Student: The target is an adenine-specific DNA methyltransferase from Bacteroidota, possibly just one domain of it.

Target sequence: MMGKFNHKIEYQFQTPPSVCRYMVSLLPNGIRSVLEPTPGLGNLVSALWQYDVTDPVDYFLLDKNRRFDAVVMNPPFSHRTADLENAPKGYGTGLKVGYRILVECMHKSDTVIALMPWFTIGDSDVRLRYLKNFGLISVTALPRKTFQYARIQTVILHLQKGYKGETTFKVFDLLPSVRSMQEASQIELF

Starting 65-residue minibinder: QLEILRRRLKIKMDTLRSVMKEYGIPLEELEKVYEVYDASPENYEIASSLYIKLQRKVVRFIKSQ

This is the structural model for those sequences.
């Protein structure tokens, strides 16, 4: 029973290969060790083939004092999609679980590339200010249809500790269907 | 837990195979890793160690180009 339900949930939030390639492209030169704290089916880990990747079976069993050259992550967004068996008591409810994992990972590396729900930065002045003060190089918005069976707006946060510049806002173009419809309209005006 | 680890190792090996083919690197050493992996699920630790050693060699080779 749990396997089928968990399996379907994992497919709903599986990171598309093009998004994985984009996230990896944000890593600076000189990165060797990379943490993927919640690898799921391993799409991000596969894109990180050049690196010394740590991909724990359970994030909560990872030595909390380990540091890494970078973190590349797509955490569960809520307690409903997270396996909290080995988490500290009271780790989180609702939508706080994914953000808490992000904050913990920001203590493990100066470079963090994180796929997060839009509300991470859109619904809390406190979270937005915290991320900006850490160092927020860019926010890349992903289309709502990036994930199969999910209609949630997500962003890729490019975090670099100590970055003081302006934050660049980008839109990731995964919509060949929009361009195809525009091209088809031009061709089929008739 | 072992099922998850083996699945991830399989994806890593398949990815490395594709990379090695792209760069014209002979596959003999990787085929040995597959043989250890396929012989028994209990060989996971050995197969994983062999994979890591090979992956590092492949990355060094590619970067030396």
């Amino acid at each position: 029973m749990m396997g089928k339900f968990n399996h379907k949930i994992e497919y709903q939030f599986q990171t598309p290969p093009s998004v994985c390639r984009y996230m990896v492209s944000l890593l600076p030169n000189g990165i060797r060790s990379v943490l993927e704290p919640t690898p799921g089916l391993g799409n991000l880990v596969s894109a990180l083939w050049q690196y010394d990747v740590t991909d724990p079976v359970d994030y909560f069993l990872l030595d909390k004092n380990r540091r890494f050259d970078a973190v590349v992550m797509n955490p569960p967004f809520s307690h409903r999609t997270a396996d909290l068996e080995n988490a500290p008591k009271g780790y989180g409810t609702g939508l706080k679980v994914g953000y808490r994992i992000l904050v913990e990972c920001m203590h493990k590396s100066d470079t963090v590339i994180a796929l997060m729900p839009w509300f991470t930065i859109g619904d809390s002045d406190v979270r937005l200010r915290y991320l900006k003060n850490f160092g927020l190089i860019s926010v890349t918005a992903l289309p709502r249809k990036t994930f199969q069976y999910a209609r949630i707006q997500t962003v890729i946060l490019h975090l670099q500790k100590g970055y003081k510049g302006e934050t660049t806002f980008k839109v990731f173009d995964l919509l060949p269907s929009v361009r195809s419809m525009q091209e088809a309209s031009q061709i089929e005006l008739f | 837990q072992l099922e998850i680890l083996r699945r991830r190792l399989k994806i890593k090996m398949d990815t490395l195979r594709s990379v090695m083919k792209e760069y014209g690197i002979p596959l003999e050493e990787l085929e040995k890793v597959y043989e250890v992996y396929d012989a028994s699920p209990e060989n996971y630790e050995i197969a994983s160690s062999l994979y890591i050693k090979l992956q590092r060699k492949v990355v060094r080779f590619i970067k030396s180009q």

Where is the site?

Tutor: It spans the target's loop at Pro39 to Gly42, a short helix through Ser46, and the stretch from Trp49 to Val57, including Asp52 and Asp55. The binder meets it with helices 1 and 3. All structures and effects on binding here are predictions, with no experiment behind them. Each candidate edits the parent, the best binder design so far.

Student: What about Arg8Met + Ile11Val + Lys12Tyr, in helix 1?

Tutor: Arg8 packs on target Pro39 and hydrogen-bonds to the backbone of Asp55 and Pro56. Ile11 grazes target Leu41 and Ser46, while Lys12 meets Val45 and salt-bridges to Asp55. The candidate is expected to be a much weaker binder, with no reliable pose. Removing two positive charges near an aspartate may be responsible.

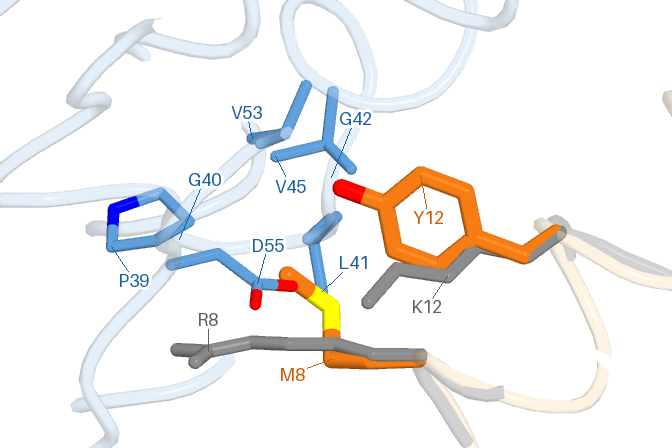
Arg8Met + Lys12Tyr overlaid on the parent's pose near target Pro39, Val45 and Asp55, with old side chains gray, new ones orange and target residues blue. Dashes in these pictures mark polar contacts in a single prediction; some don't hold up in repeat predictions, and the text doesn't count them.

Student: And Ile11Leu + Lys57Arg?

Tutor: Ile11 only skims the target, and Lys57, in helix 3, has no steady partner. This is superior by the score and becomes the parent. Leu11 packs on target Gly42, perhaps because branching farther from the backbone improves its reach; Arg57 stays unengaged. Binder Arg8 and Thr15 gain contacts with target Gly40 and Ser46 respectively, while Lys12 leaves Val45.

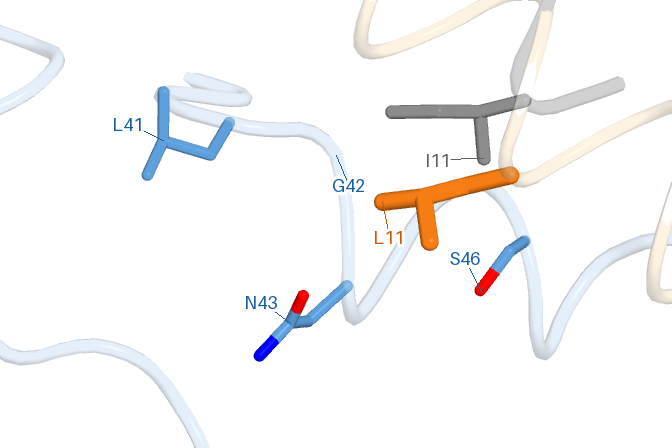
Ile11Leu beside target Leu41, Gly42, Asn43 and Ser46.

Student: How does Gln1Ser + Val19Leu + Arg56Met fare?

Tutor: Terminal Gln1 brushes target Val57, Val19 in helix 1 packs on Trp49, and Arg56 in helix 3 salt-bridges to Asp52. The result is far inferior by the score, with no dependable placement. Methionine cannot form that bridge, though leucine could also crowd the tryptophan.

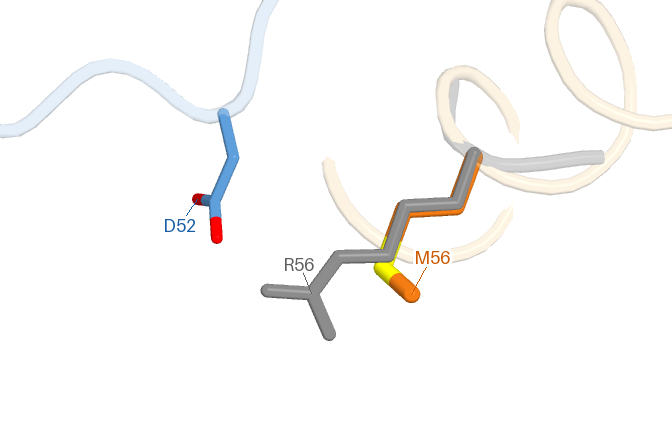
Arg56Met superimposed on the parent's pose near target Asp52.

Student: What does Gln55Tyr + Arg56Tyr do?

Tutor: Gln55, in helix 3, hydrogen-bonds to the target backbone at Trp49 and Tyr51, beside Arg56's bridge to Asp52. A much weaker binder is expected, and its pose is uncertain. Two bulky, neutral rings probably suit this polar patch poorly.

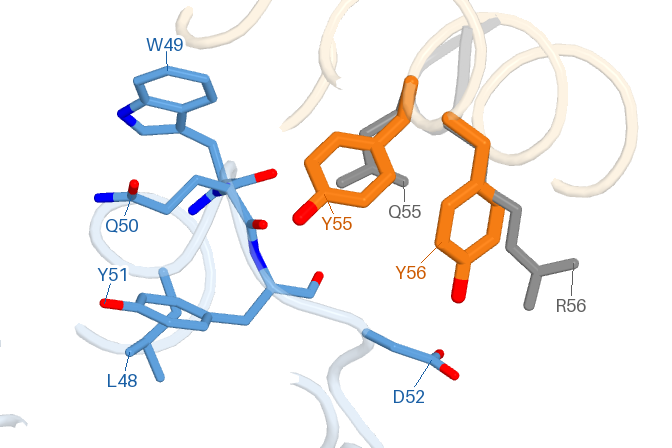
Gln55Tyr + Arg56Tyr on the parent's pose, by target Trp49, Tyr51 and Asp52.

Student: And Arg8Glu + Val19Ile + Gln55Asn?

Tutor: Arg8 and Gln55 both bond to target backbone, and Val19 rests on Trp49. By the score this is far inferior, and no convincing pose emerges. Glutamate cannot donate arginine's hydrogen bonds and may repel target Asp55, but the other edits could contribute.

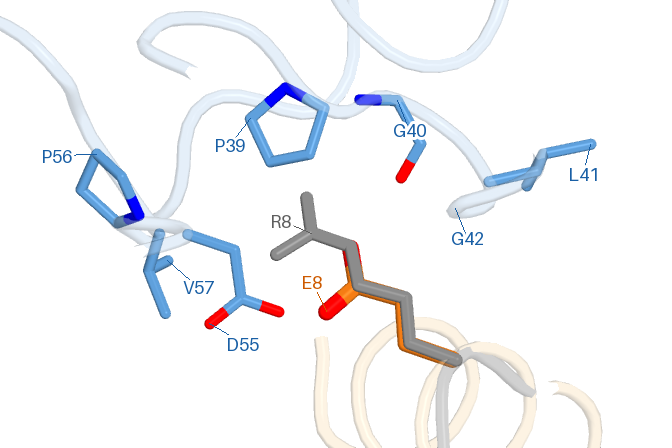
Arg8Glu on the parent's pose, near target Pro39, Gly40 and Asp55.

Student: What happens with Gln1Tyr + Leu11Ile?

Tutor: Gln1 hardly reaches target Val57, while Leu11 sits against Gly42. The candidate is expected to be a weaker binder. Tyr1 packs on Val57, but the pose shifts and Ile11 only grazes the target. The contacts gained alongside leucine disappear and Lys12 returns to target Val45, suggesting that position 11 helps seat the helix.

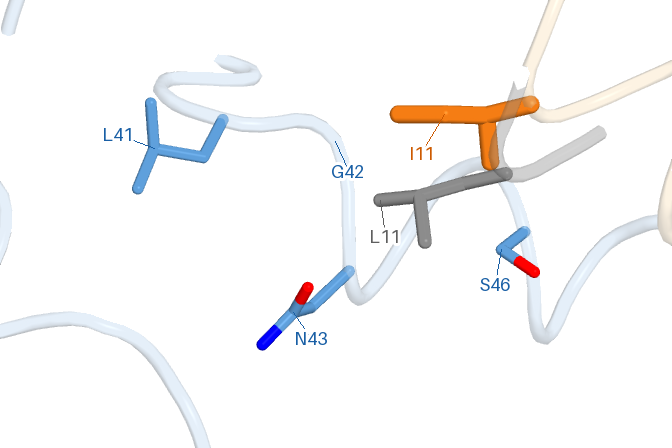
Leu11Ile next to target Leu41, Gly42 and Ser46.

Student: Take Gln1Leu + Arg8Phe.

Tutor: Gln1 is marginal at target Val57; Arg8 touches Pro39 and bonds to the Gly40 and Asp55 backbone. This is far inferior by the score, lacking a trustworthy pose. Phenylalanine might pack against proline, but cannot supply those hydrogen bonds.

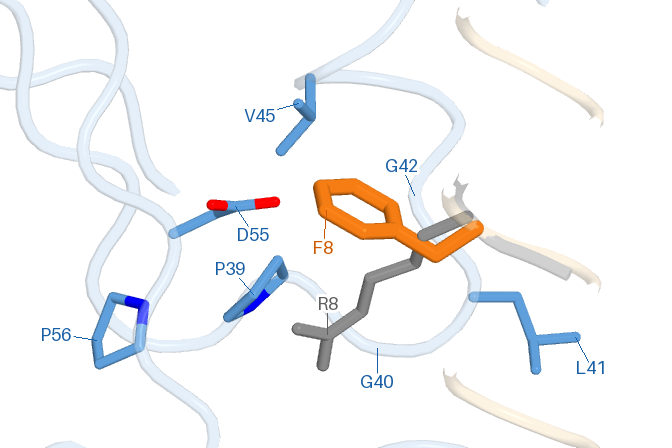
Arg8Phe overlaid on the parent's pose by target Pro39, Gly40 and Asp55.

Student: How about Gln1Met + Gln55His?

Tutor: Gln1 brushes target Val57, and Gln55 links the Trp49 and Tyr51 backbone. Expect a weaker binder. Met1 packs on Val57 and binder Thr15 bonds to target Ser46, but His55 keeps only the Trp49 bond. Binder Arg56 loses target Asp52 and binder Val59 loses Gln50, so helix 3's losses apparently outweigh the gains.

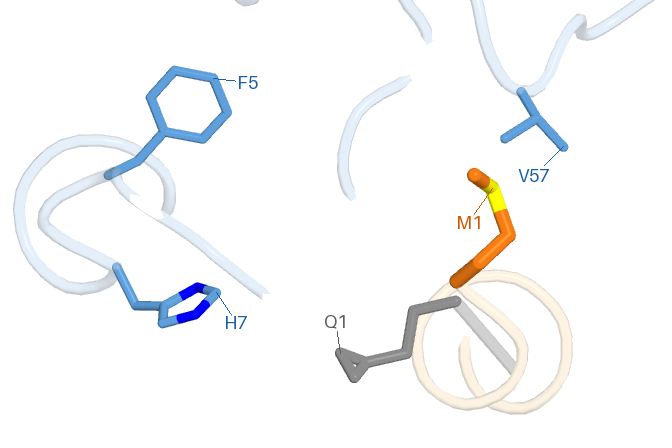
Gln1Met near target Phe5, His7 and Val57.

Student: And Lys12Asn + Arg56Asn?

Tutor: These residues form salt bridges with target Asp55 and Asp52, respectively. The candidate is expected to be a far weaker binder and has no settled pose. Short, neutral amides seem unable to replace long, charged side chains, though either loss could dominate.

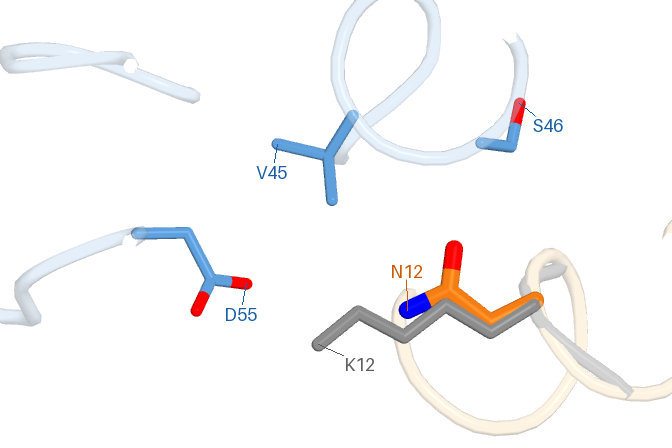
Lys12Asn on the parent's pose, beside target Val45, Ser46 and Asp55.

Student: What comes of Arg7Ala + Gln55Arg?

Tutor: Arg7, in helix 1, packs on target Leu41; Gln55 bonds to the Trp49 and Tyr51 backbone. This is expected to be a stronger binder and becomes the parent. Ala7 makes no steady contact. Arg55 retains both bonds, adds one to target Gln50's backbone, packs on Trp49 and salt-bridges to Asp52. Arginine's multiple donors and positive charge plausibly explain the gain, although it is not tried alone.

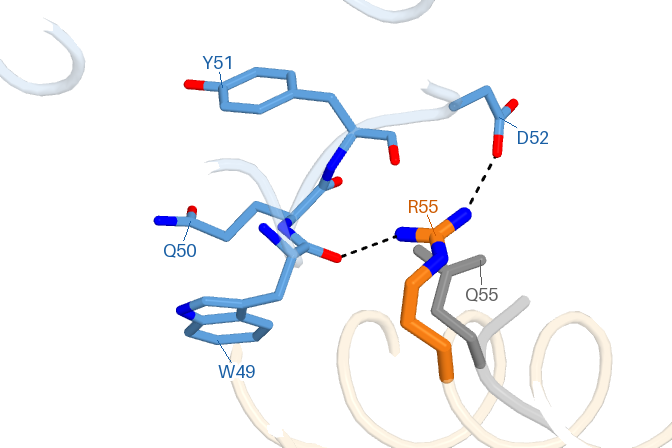
Gln55Arg with target Trp49, Gln50, Tyr51 and Asp52.

Student: Consider Glu3Tyr + Arg8Glu.

Tutor: Glu3, in helix 1, has no steady partner. Arg8 now salt-bridges to target Asp55, alongside its Pro39 packing and backbone bonds. By the score the candidate is far inferior, with no credible pose. Charge reversal beside the aspartate is the likelier cause.

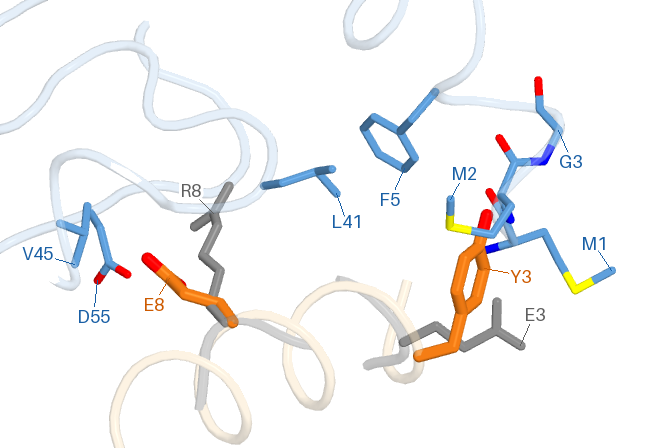
Arg8Glu + Glu3Tyr on the parent's pose, near target Phe5, Leu41 and Asp55.

Student: And Glu3Ser + Lys12Gln + Val19Met?

Tutor: Glu3 is unengaged, Lys12 pairs with target Asp55, and Val19 touches Trp49. The expectation is a weaker binder. Ser3 stays free and Met19 still meets Trp49, while Gln12 trades the salt bridge for packing on target Val45 and Ser46. Binder Arg55 also loses its bond to target Gln50. Packing seems a poor substitute for the charge pair.

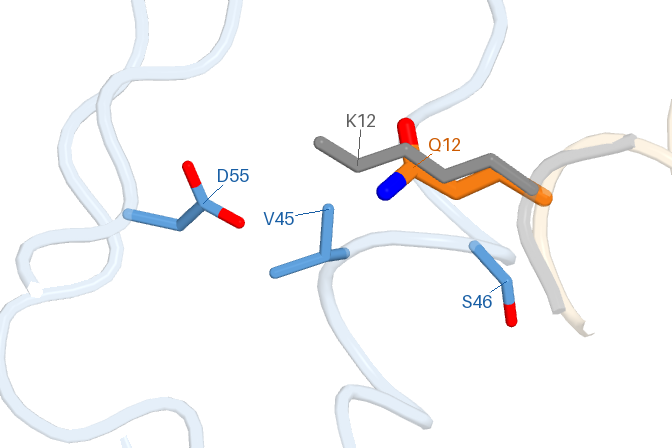
Lys12Gln beside target Val45, Ser46 and Asp55.

Student: What about Gln1Asn + Leu11Lys + Val33Ile?

Tutor: Gln1 packs on target Val57 and Leu11 on Gly42 and Ser46; Val33, in helix 2, has no steady contact. This is superior by the score, so all three carry forward. Asn1 keeps Val57 and Ile33 stays unengaged, but Lys11 hydrogen-bonds to target Asn43 and Leu41's backbone, suggesting that a long donor suits this spot. Binder Ile4 gains packing on target Val57 and Thr15 a bond to Ser46, while Arg8 loses Gly40 and Arg55 stops packing on Trp49.

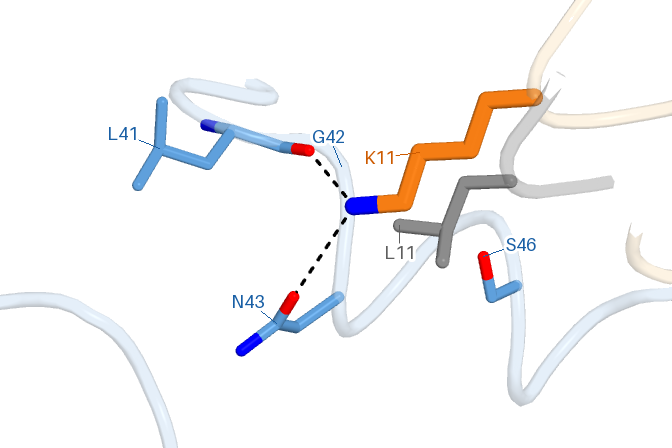
Leu11Lys among target Leu41, Gly42, Asn43 and Ser46.

Student: And Lys11Asn + Ile46Glu + Val59Ala?

Tutor: Lys11 bonds to target Leu41 and Asn43. In helix 3, Ile46 has no steady partner and Val59 packs on target Trp49 and Gln50. The candidate is inferior by the score. Asn11, probably too short, only skims Leu41; Glu46 makes no lasting contact, and Ala59 keeps just Trp49. Binder Arg55 regains Trp49 packing but loses its Tyr51 bond.

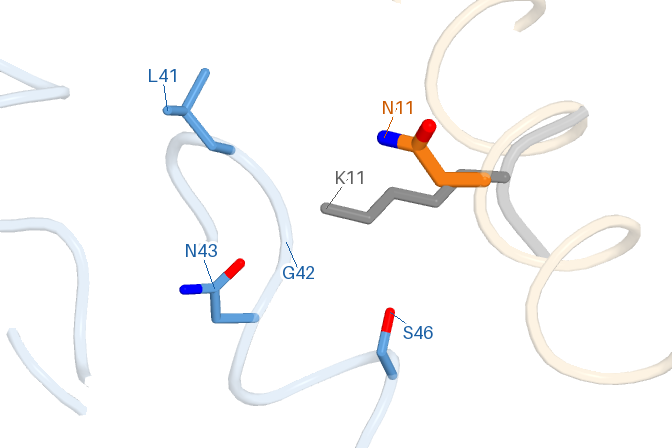
Lys11Asn near target Leu41 and Asn43.

Student: How does Arg8Tyr + Val19Leu do?

Tutor: Arg8 bonds to the target backbone at Asp55 and Pro56, and Val19 lies against Trp49. It is expected to be a much weaker binder, without a reliable pose. Tyrosine's hydroxyl probably cannot replace arginine's donors, though leucine may share the blame.

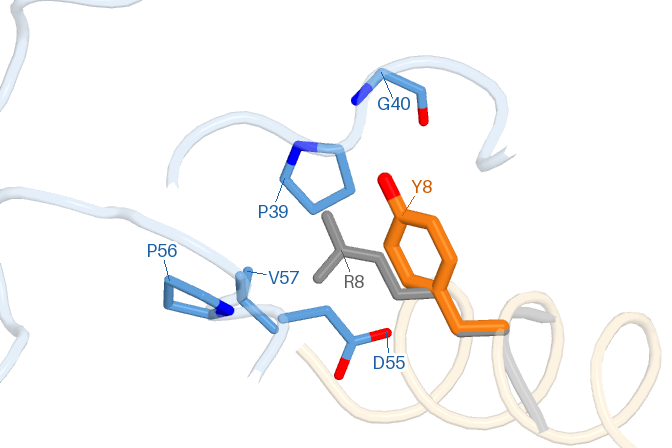
Arg8Tyr superimposed on the parent's pose by target Asp55, Pro56 and Val57.

Student: Which design is best overall?

Tutor: The one carrying Gln1Asn + Arg7Ala + Ile11Lys + Val33Ile + Gln55Arg + Lys57Arg. It is far superior to the start by the score, with a confidently predicted interface.

Final sequence: NLEILRARLKKKMDTLRSVMKEYGIPLEELEKIYEVYDASPENYEIASSLYIKLRRRVVRFIKSQ

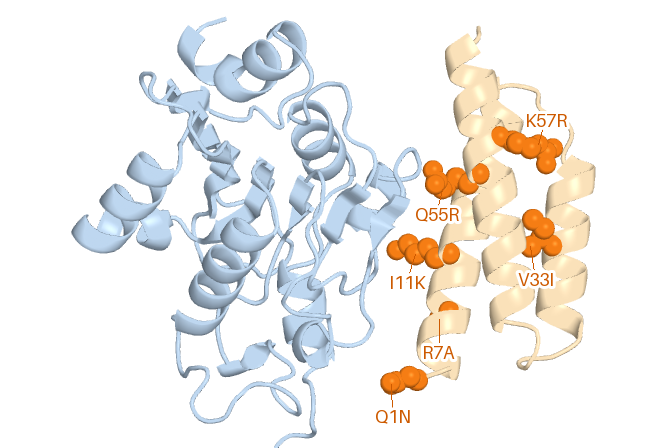
The final complex, with the target pale blue, the binder pale orange and side chains that differ from the start as orange spheres.

Student: So what does this target want?

Tutor: The predictions favor long, positive hydrogen-bond donors. On binder helix 1, Arg8 holds the target's Asp55 and Pro56 backbone, Lys11 reaches Leu41 and Asn43, and Lys12 pairs with Asp55. On helix 3, Arg55 and Arg56 meet target Asp52, with Arg55 also bonding to the backbone from Trp49 to Tyr51.

Packing completes the interface: binder Thr15, Val19, Val59 and Ile62 surround target Trp49, while Asn1, Ile4 and Leu5 cover target Val57.

The predictions argue against removing the charge at binder positions 8, 12 or 56, putting rings at 55, shortening 11 or enlarging 19. Because edits always come in groups, these are inferred patterns, with the most repeated support for keeping Arg8.